Interviewer: The target is phloretin hydrolase from Bacillota.

Target sequence: MNFRILEEFNYIEGMKKMEKDNQVVSEKNQEKSYNKYLNVEMANPSEETLKLITLGPINSLKATRIENRNDLFKDGYLETETGYCVLENGTAFVACLTKMPDVTTEMFDWWFAWHGLDSLRYQIWNPEDHFEVETLHREKALDSSLSYKERYWNTTHLVTEDIGLGRDVIQINFKNPADLGYEADKIGTNTCGTIVCANCTSENKLNAVMTHFVREIEGGIELRSRFWIGYQIDENKNPVKVLPERVTIPEFAPKSLINHCAKEFAHLAKILPSLFKEEKLNF

Starting binder: MRALLLRFRDELEAVRDSGSDDADRNAELIYMRFIYEIDDMDVSEEEREEAYDEVDEIMDEIFR

Computed backbone of the complex, before any changes:
């Protein structure tokens, strides 16, 4: 009798402590000038993007192979700018084209320089899927002598998110694009404004090479996202299949990723112009 | 190796017993993670192939 009452008492006190800790975190966040962006209604991807995703996977012959990743520098569009599939070798491909009106290359690089310093900044990007971020390189992110690109290039973010595949912890190893074998001398030209790219590893083993290729257009930018699931790029700039021969990436994984990518960049496009204006110097 | 295979079985049984609508998805993700772990082990190729076969057998028993 008394033992059972004591167990319930201890459980209740544990729940009260958790509620108090959540209240303290919420109160600290409410002091932050950008907390209001949690209240912005989640943007939808364009109707065209949703339609293309709903059609199901593309024919794998239409995927850009990771060995041809520099085809992004060609004029115009590649055969697939929005679509997903599983390739014949068991790896998976995602491409997603997002138009971002009123967003500049500077704003996009700023976002990656800035958001890794506070989990609330990661959460306002995608209030539905994003939970936590930690940059392992705070001193570099806070170094005002560096360009925005240099503040995140060759740094690591640890993120916690759930894109519909369960909660996952992802190590995003951002790279100087040249280190991933991109034609970096073309960055900062009318061919390419910037590239945000990384080797990503995850607890759920959905390891991937990530690329966000920015091209300036009239009235904003277009973001040409690529993911090669089952690959990493090594020190010699060679793509390496890290997916075991016995494994085929299940189709639901690239499907969840393309939906997440389309949604998060539609939302970033919605918030970034005002957020940059208000918070540009607030690192 | 035996400890790894017991862990795999325990994780699959927990997912099956969860009653989740996501159980099949979660089982596939668990399978993939354990194949990665076996792939990285410092064991003979014969021992590795036996472990892959055991993992496939356990997956078939519980989910397939």
């Amino acid at each position: 009798m008394n033992f059972r009452i004591l167990e319930e008492f201890n459980y209740i006190e544990g729940m009260k402590k958790m509620e108090k800790d959540n209240q303290v975190v919420s109160e600290k966040n409410q002091e932050k000038s950008y907390n209001k962006y949690l209240n912005v209604e989640m943007a939808n991807p364009s109707e065209e993007t949703l339609k293309l995703i709903t059609l199901g996977p593309i024919n794998s012959l239409k995927a850009t192979r990771i060995e041809n990743r520099n085809d992004l520098f060609k004029d115009g569009y590649l055969e697939t700018e929005t679509g997903y599939c599983v390739l014949e070798n068991g790896t998976a491909f995602v491409a997603c084209l997002t138009k971002m009106p009123d967003v500049t290359t500077e704003m996009f690089d700023w976002w990656f320089a800035w958001h890794g310093l506070d989990s609330l900044r990661y959460q306002i990007w995608n209030p539905e899927d994003h939970f936590e971020v930690e940059t392992l390189h705070r001193e570099k992110a806070l170094d005002s002598s560096l360009s925005y690109k240099e503040r995140y290039w060759n740094t690591t973010h640890l993120v916690t998110e759930d894109i519909g595949l369960g909660r996952d912890v992802i190590q995003i190893n951002f790279k100087n694009p040249a280190d991933l074998g991109y034609e970096a001398d073309k960055i900062g030209t009318n061919t390419c404004g910037t590239i945000v790219c990384a080797n990503c590893t995850s607890e759920n083993k959905l390891n991937a090479v990530m690329t966000h290729f920015v091209r300036e257009i009239e009235g904003g930018i277009e973001l040409r996202s690529r993911f090669w699931i089952g690959y990493q790029i090594d020190e010699n700039k060679n793509p390496v299949k890290v997916l075991p021969e016995r494994v085929t990436i299940p189709e639901f994984a690239p499907k969840s990723l393309i939906n997440h990518c389309a949604k998060e960049f539609a939302h970033l496009a919605k918030i970034l112009p005002s957020l940059f204006k208000e918070e540009k110097l607030n690192f | 190796m035996r400890a790894l295979l017991l862990r795999f079985r325990d994780e699959l049984e927990a997912v099956r017993d969860s009653g989740s609508d996501d159980a099949d998805r979660n089982a596939e993700l668990i399978y993939m993670r354990f194949i990665y772990e076996i792939d990285d082990m410092d064991v003979s190729e014969e021992e590795r192939e036996e472990a892959y076969d055991e993992v496939d057998e356990i997956m078939d028993e519980i989910f397939r």

Designer: All the structures and binding effects here come from computation, not measurement.

Interviewer: The first step is Y52Q. Would that variant bind less well than the starting design?

Designer: No, it is predicted to bind better, and it becomes the working design. In the binder's third helix, Tyr52 rests against the target's Arg246. Glutamine keeps that contact and adds hydrogen bonding, while the binder's Ile35 also reaches Arg246. The slimmer side chain may simply fit better there.

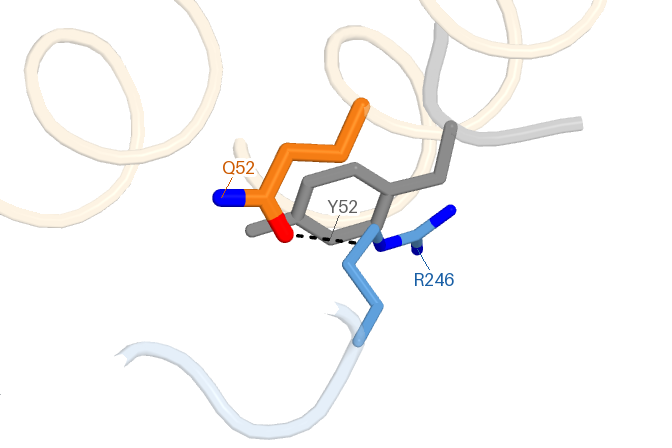
Y52Q beside Arg246, with the old side chain gray, the new one orange and the target blue. Each close-up shows one of several predicted models, with close polar atoms joined by dashes; the text counts only contacts that most of the models share.

Interviewer: What would you expect R25W/E28F/M32L/R33H to do to binding?

Designer: Probably strengthen it, so these second-helix changes carry forward. Trp25 gives up arginine's hydrogen bond to the target's Gly164 but spreads across Leu165, Leu206, Pro250, Phe252 and Ala253. Phe28 covers the target's Val247, Ile249 and Pro250, where glutamate met only Phe252. Leu32 trades the target's Leu206 for Pro244, and His33 leaves Lys205 to hydrogen-bond with Asn204's backbone. Aromatic rings plausibly suit this greasy surface better than charges, though the credit is shared.

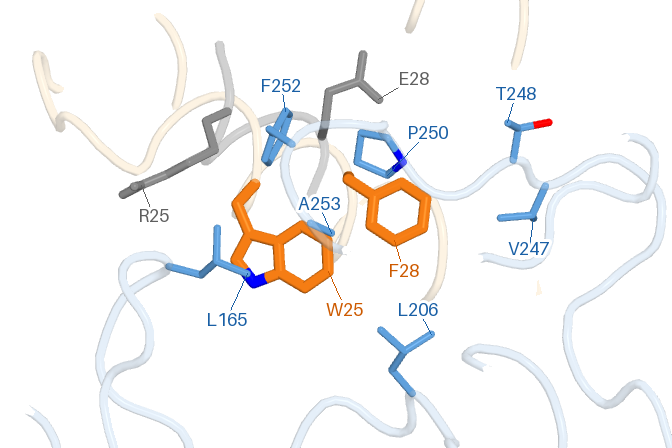
R25W and E28F with the target's Leu165, Leu206, Val247, Pro250 and Phe252.

Interviewer: Is D24L/F28V/I35L/E49Q better, worse or the same as the working design?

Designer: Far worse, by prediction. Val28 retains only the target's Pro250, Leu35 loses Val247, and Leu24 scarcely reaches Phe252. Position 49 only grazes the target's Arg246 either way. Thinner hydrophobic coverage is the likely cost.

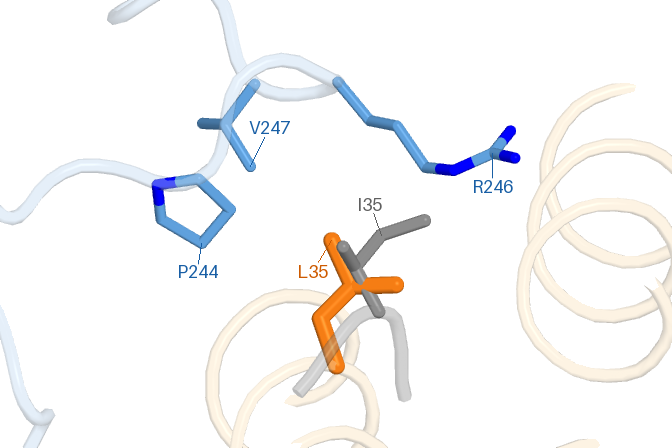
I35L near the target's Pro244, Arg246 and Val247.

Interviewer: Does D22S/W25L/E49K/Q52R help or hurt?

Designer: It hurts predicted binding badly. Leu25 reaches only Leu165 and Phe252 of the target patch that tryptophan covered, and Ser22, in a binder loop, has no stable contact. Arg52 puts a positive charge close to the target's Arg246, which Lys49 brushes. Lost surface and repulsion could both contribute.

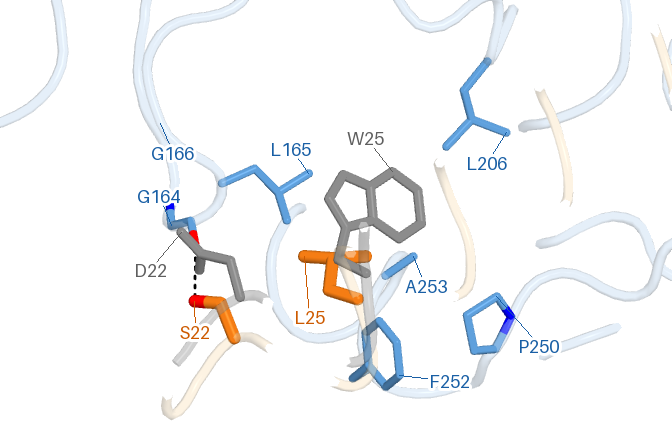
W25L and D22S with the target's Gly164 to Gly166, Leu206 and Phe252.

Interviewer: Would D22N/D24L/W25Y/Y31F bind less well than the working design?

Designer: Yes, the prediction is weaker binding. Asn22 gains contact with the target's Leu165, while Leu24 and Phe31 keep their predecessors' partners, Phe252 and Val247. Tyr25, however, misses the target's Leu206, Pro250 and Ala253, suggesting its ring is too small to replace tryptophan's.

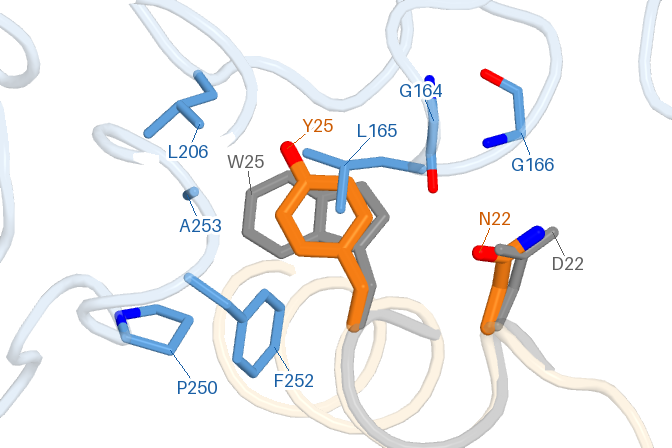
W25Y and D22N with the target's Leu165, Leu206, Pro250 and Phe252.

Interviewer: What effect, if any, would you expect from L29N/Y36A/E49D/D56L?

Designer: Probably weaker binding. Ala36 loses tyrosine's hydrogen bond to the target's Val242 backbone and its contact with Pro244. Leu56 gives up a salt bridge to the target's Arg246, although Asp49 forms one. Asn29 still meets the target's Asn204. The losses apparently outweigh the gain.

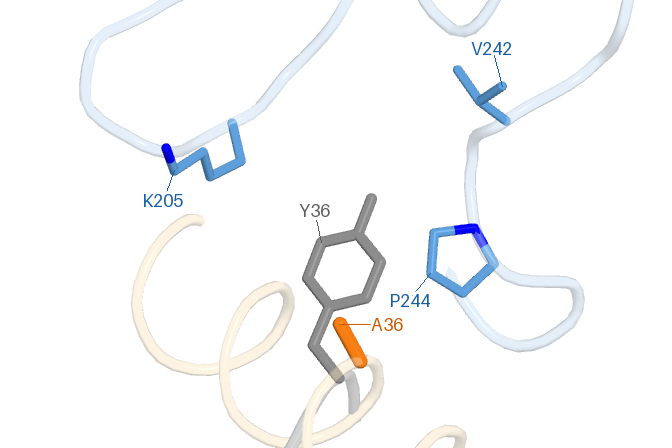
Y36A near the target's Lys205, Val242 and Pro244.

Interviewer: Is Q52L better, worse or the same?

Designer: About the same in the prediction, so Gln52 stays. Leucine still lies against the target's Arg246 but cannot hydrogen-bond through its side chain, and the binder's Tyr31 picks up a bond to that arginine's backbone. Glutamine's hydrogen bonds therefore look dispensable.

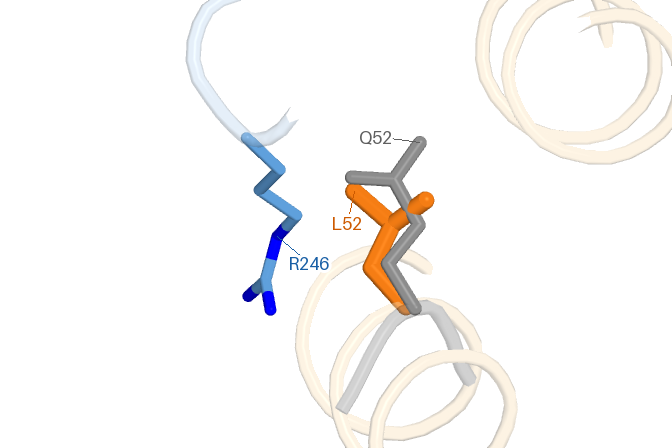
Q52L beside the target's Arg246.

Interviewer: Does D22E/F28I/L32F/D53N help or hurt?

Designer: It is predicted to hurt a great deal. Ile28 loses phenylalanine's whole footprint, Phe32 keeps the target's Val247 but not Pro244, and Glu22 finds no steady partner. Asn53 reduces a salt bridge with the target's Arg246 to a hydrogen bond. I suspect the missing ring at 28, but it isn't isolated.

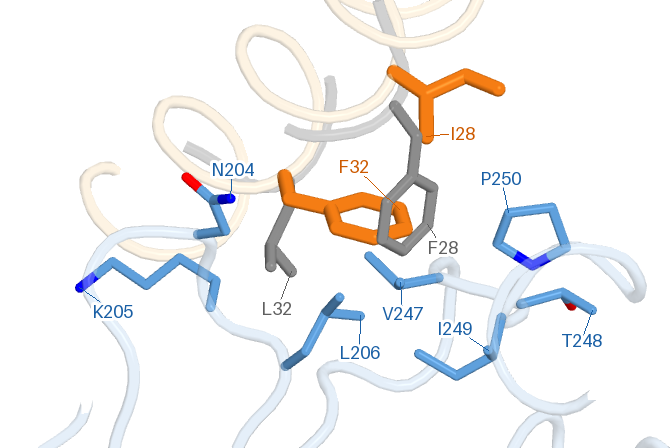
L32F and F28I with the target's Leu206, Val247, Ile249 and Pro250.

Interviewer: Would D22N alone bind less well than the working design?

Designer: No, it is expected to bind better, and it joins the working design. The binder's Asp22 only skims the target's Gly164 to Gly166 loop, whereas asparagine settles against Leu165. A neutral amide is presumably easier to place beside a hydrophobic residue than a charge is.

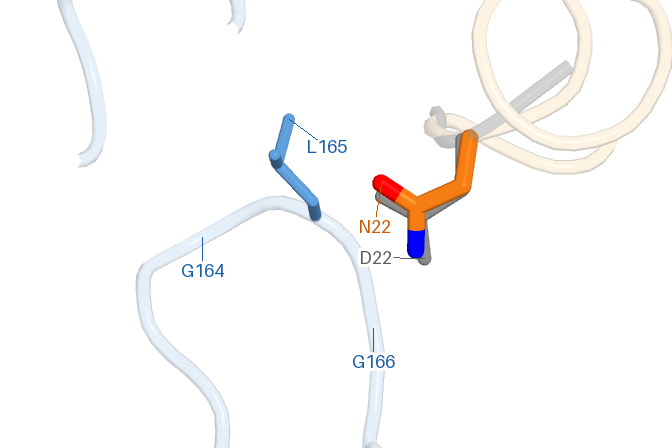
D22N beside the target's Gly164, Leu165 and Gly166.

Interviewer: What would you expect of D24S/H33K/E49Q/Q52M?

Designer: Probably a loss of strength. Lys33 drops histidine's hold on the target's Asn204. At the target's Arg246, Gln49 turns what is now a salt bridge into a hydrogen bond, and Met52 keeps contact without hydrogen bonding. Ser24 still meets the target's Phe252. Since leucine is tolerated at 52, positions 33 and 49 are likelier causes.

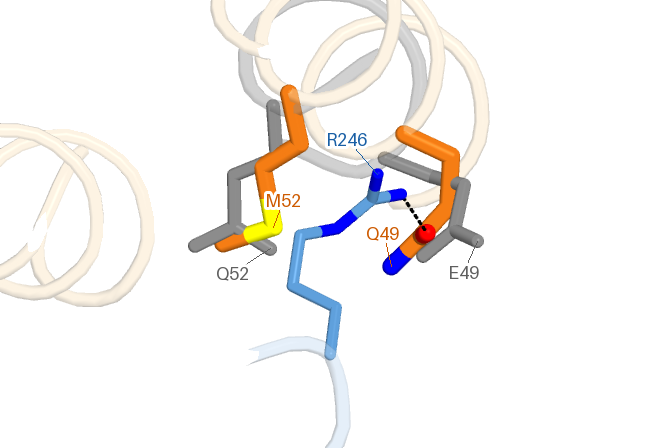
Q52M and E49Q around the target's Arg246.

Interviewer: Is Y31E better, worse or the same?

Designer: Predicted to be worse. The binder's Tyr31 leans on the target's Val247; glutamate abandons that and hardly reaches Arg246. The binder's Ile35 also slips off that arginine. A ring against valine seems worth more than an acid without a salt bridge.

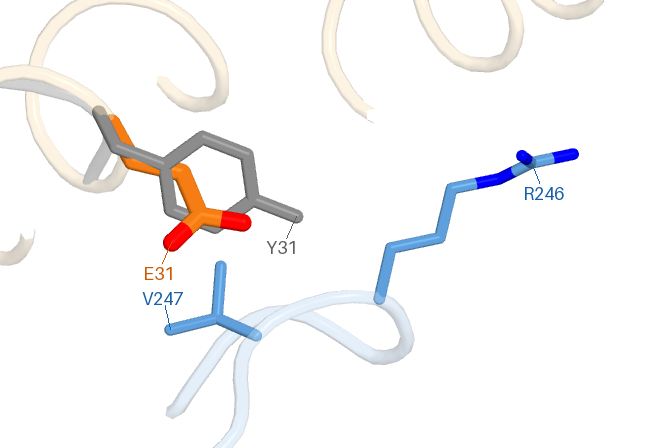
Y31E near the target's Arg246 and Val247.

Interviewer: Does W25L by itself help or hurt?

Designer: It hurts severely in the model. Leucine keeps the target's Leu165 and Phe252 but loses Leu206, Pro250 and Ala253. As a lone change, it indicates that being hydrophobic isn't enough here: tryptophan's breadth seems to matter.

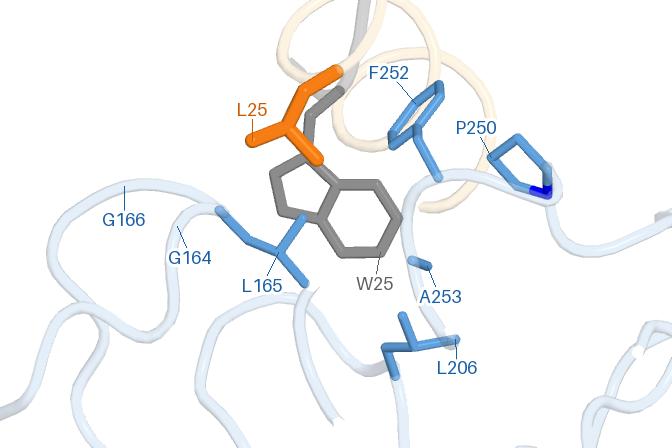
W25L with the target's Leu165, Leu206, Pro250, Phe252 and Ala253.

Interviewer: With Asn22 now present, would Q52L bind less well?

Designer: No, about as well by prediction, and the working design stands. Leucine again keeps contact with the target's Arg246 without glutamine's hydrogen bonds, while the binder's Tyr36 switches its backbone partner from Val242 to Lys205. Fit may matter more than polarity at 52.

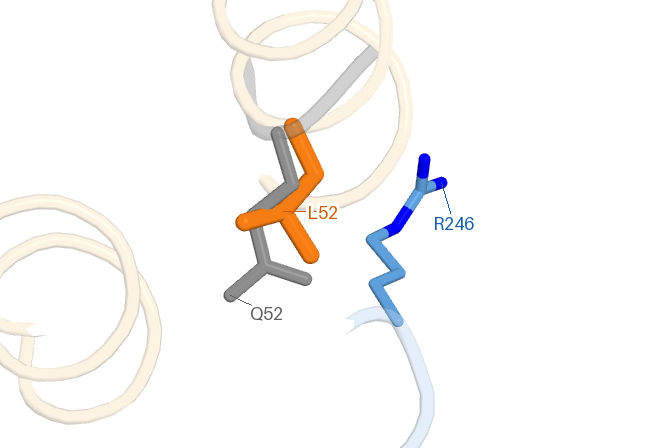
Q52L with the target's Arg246.

Interviewer: What would you expect D24S/Y31L/H33T/D39W to do?

Designer: Probably weaken binding sharply. Leu31 loses the target's Val247, as do the binder's Leu32 and Ile35. Ser24 stays on the target's Phe252, Thr33 hydrogen-bonds to Asn204, and Trp39 reaches Phe3, but these apparently cannot make up for uncovering the valine.

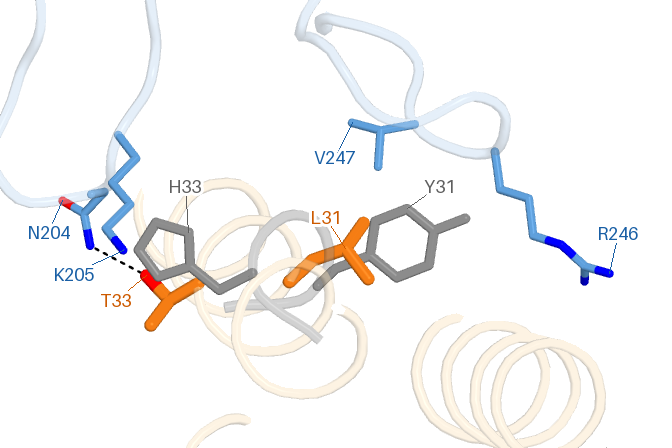
H33T and Y31L with the target's Asn204, Lys205, Arg246 and Val247.

Interviewer: Is L29P better, worse or the same?

Designer: Much worse, as computed. Proline still touches the target's Asn204, so its own contact explains little. It lacks the backbone hydrogen that a helix needs and probably distorts the binder's second helix; consistent with that, the binder's Asn22 and Asp24 lose their contacts.

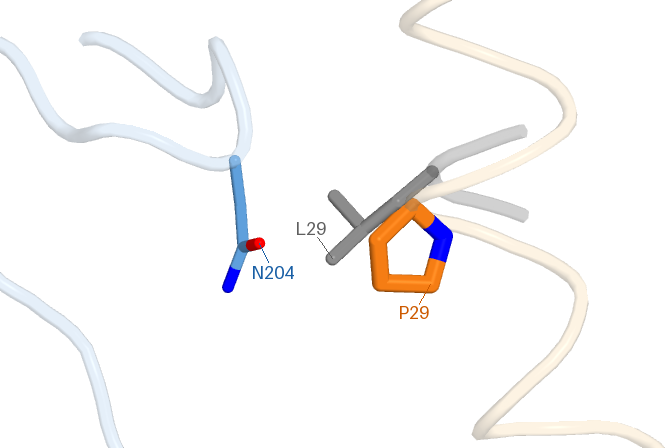
L29P beside the target's Asn204.

Interviewer: Does W25R help or hurt?

Designer: It hurts predicted binding. The original arginine regains its hydrogen bond to the target's Gly164 backbone and touches Leu165 and Phe252, but leaves Leu206, Pro250 and Ala253. That bond may soften the loss compared with leucine, without replacing tryptophan's coverage.

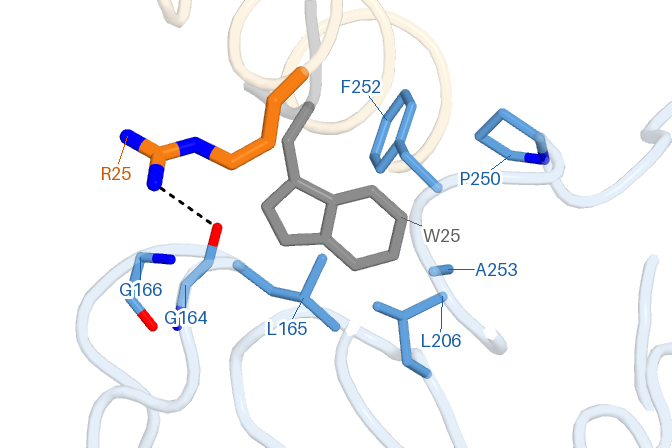
W25R with the target's Gly164, Leu165, Leu206, Pro250 and Phe252.

Interviewer: Which design comes out best?

Designer: The one carrying D22N/R25W/E28F/M32L/R33H/Y52Q. It is predicted to bind far better than the start, with a confidently modelled interface.

Final binder: MRALLLRFRDELEAVRDSGSDNADWNAFLIYLHFIYEIDDMDVSEEEREEAQDEVDEIMDEIFR

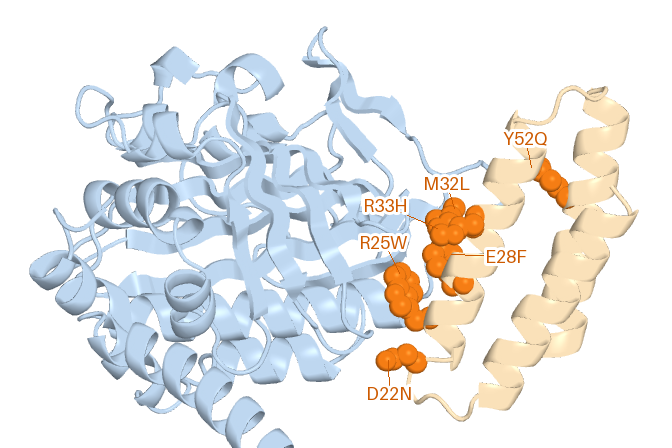
The final complex, with the target pale blue, the binder pale orange and the changed side chains as orange spheres.

Interviewer: What does this target want from a binder?

Designer: The predictions favor broad hydrophobic coverage from the second helix. Tryptophan at 25 has the clearest support, spanning the target's Leu165, Leu206, Pro250 and Phe252. An aromatic at 31 suits the target's Val247. Phe28, Leu32, Ile35 and Tyr36 cover the stretch from its Pro244 to Pro250, and His33 bonds to its Asn204, though these are only changed in groups.

At the edges, the predictions favor neutral asparagine at 22, glutamine or leucine at 52, and, more tentatively, acids at 49, 53 and 56 around the target's Arg246. They argue against smaller side chains at 25 and 28, glutamate at 31, proline within the second helix, and probably positive charge beside Arg246.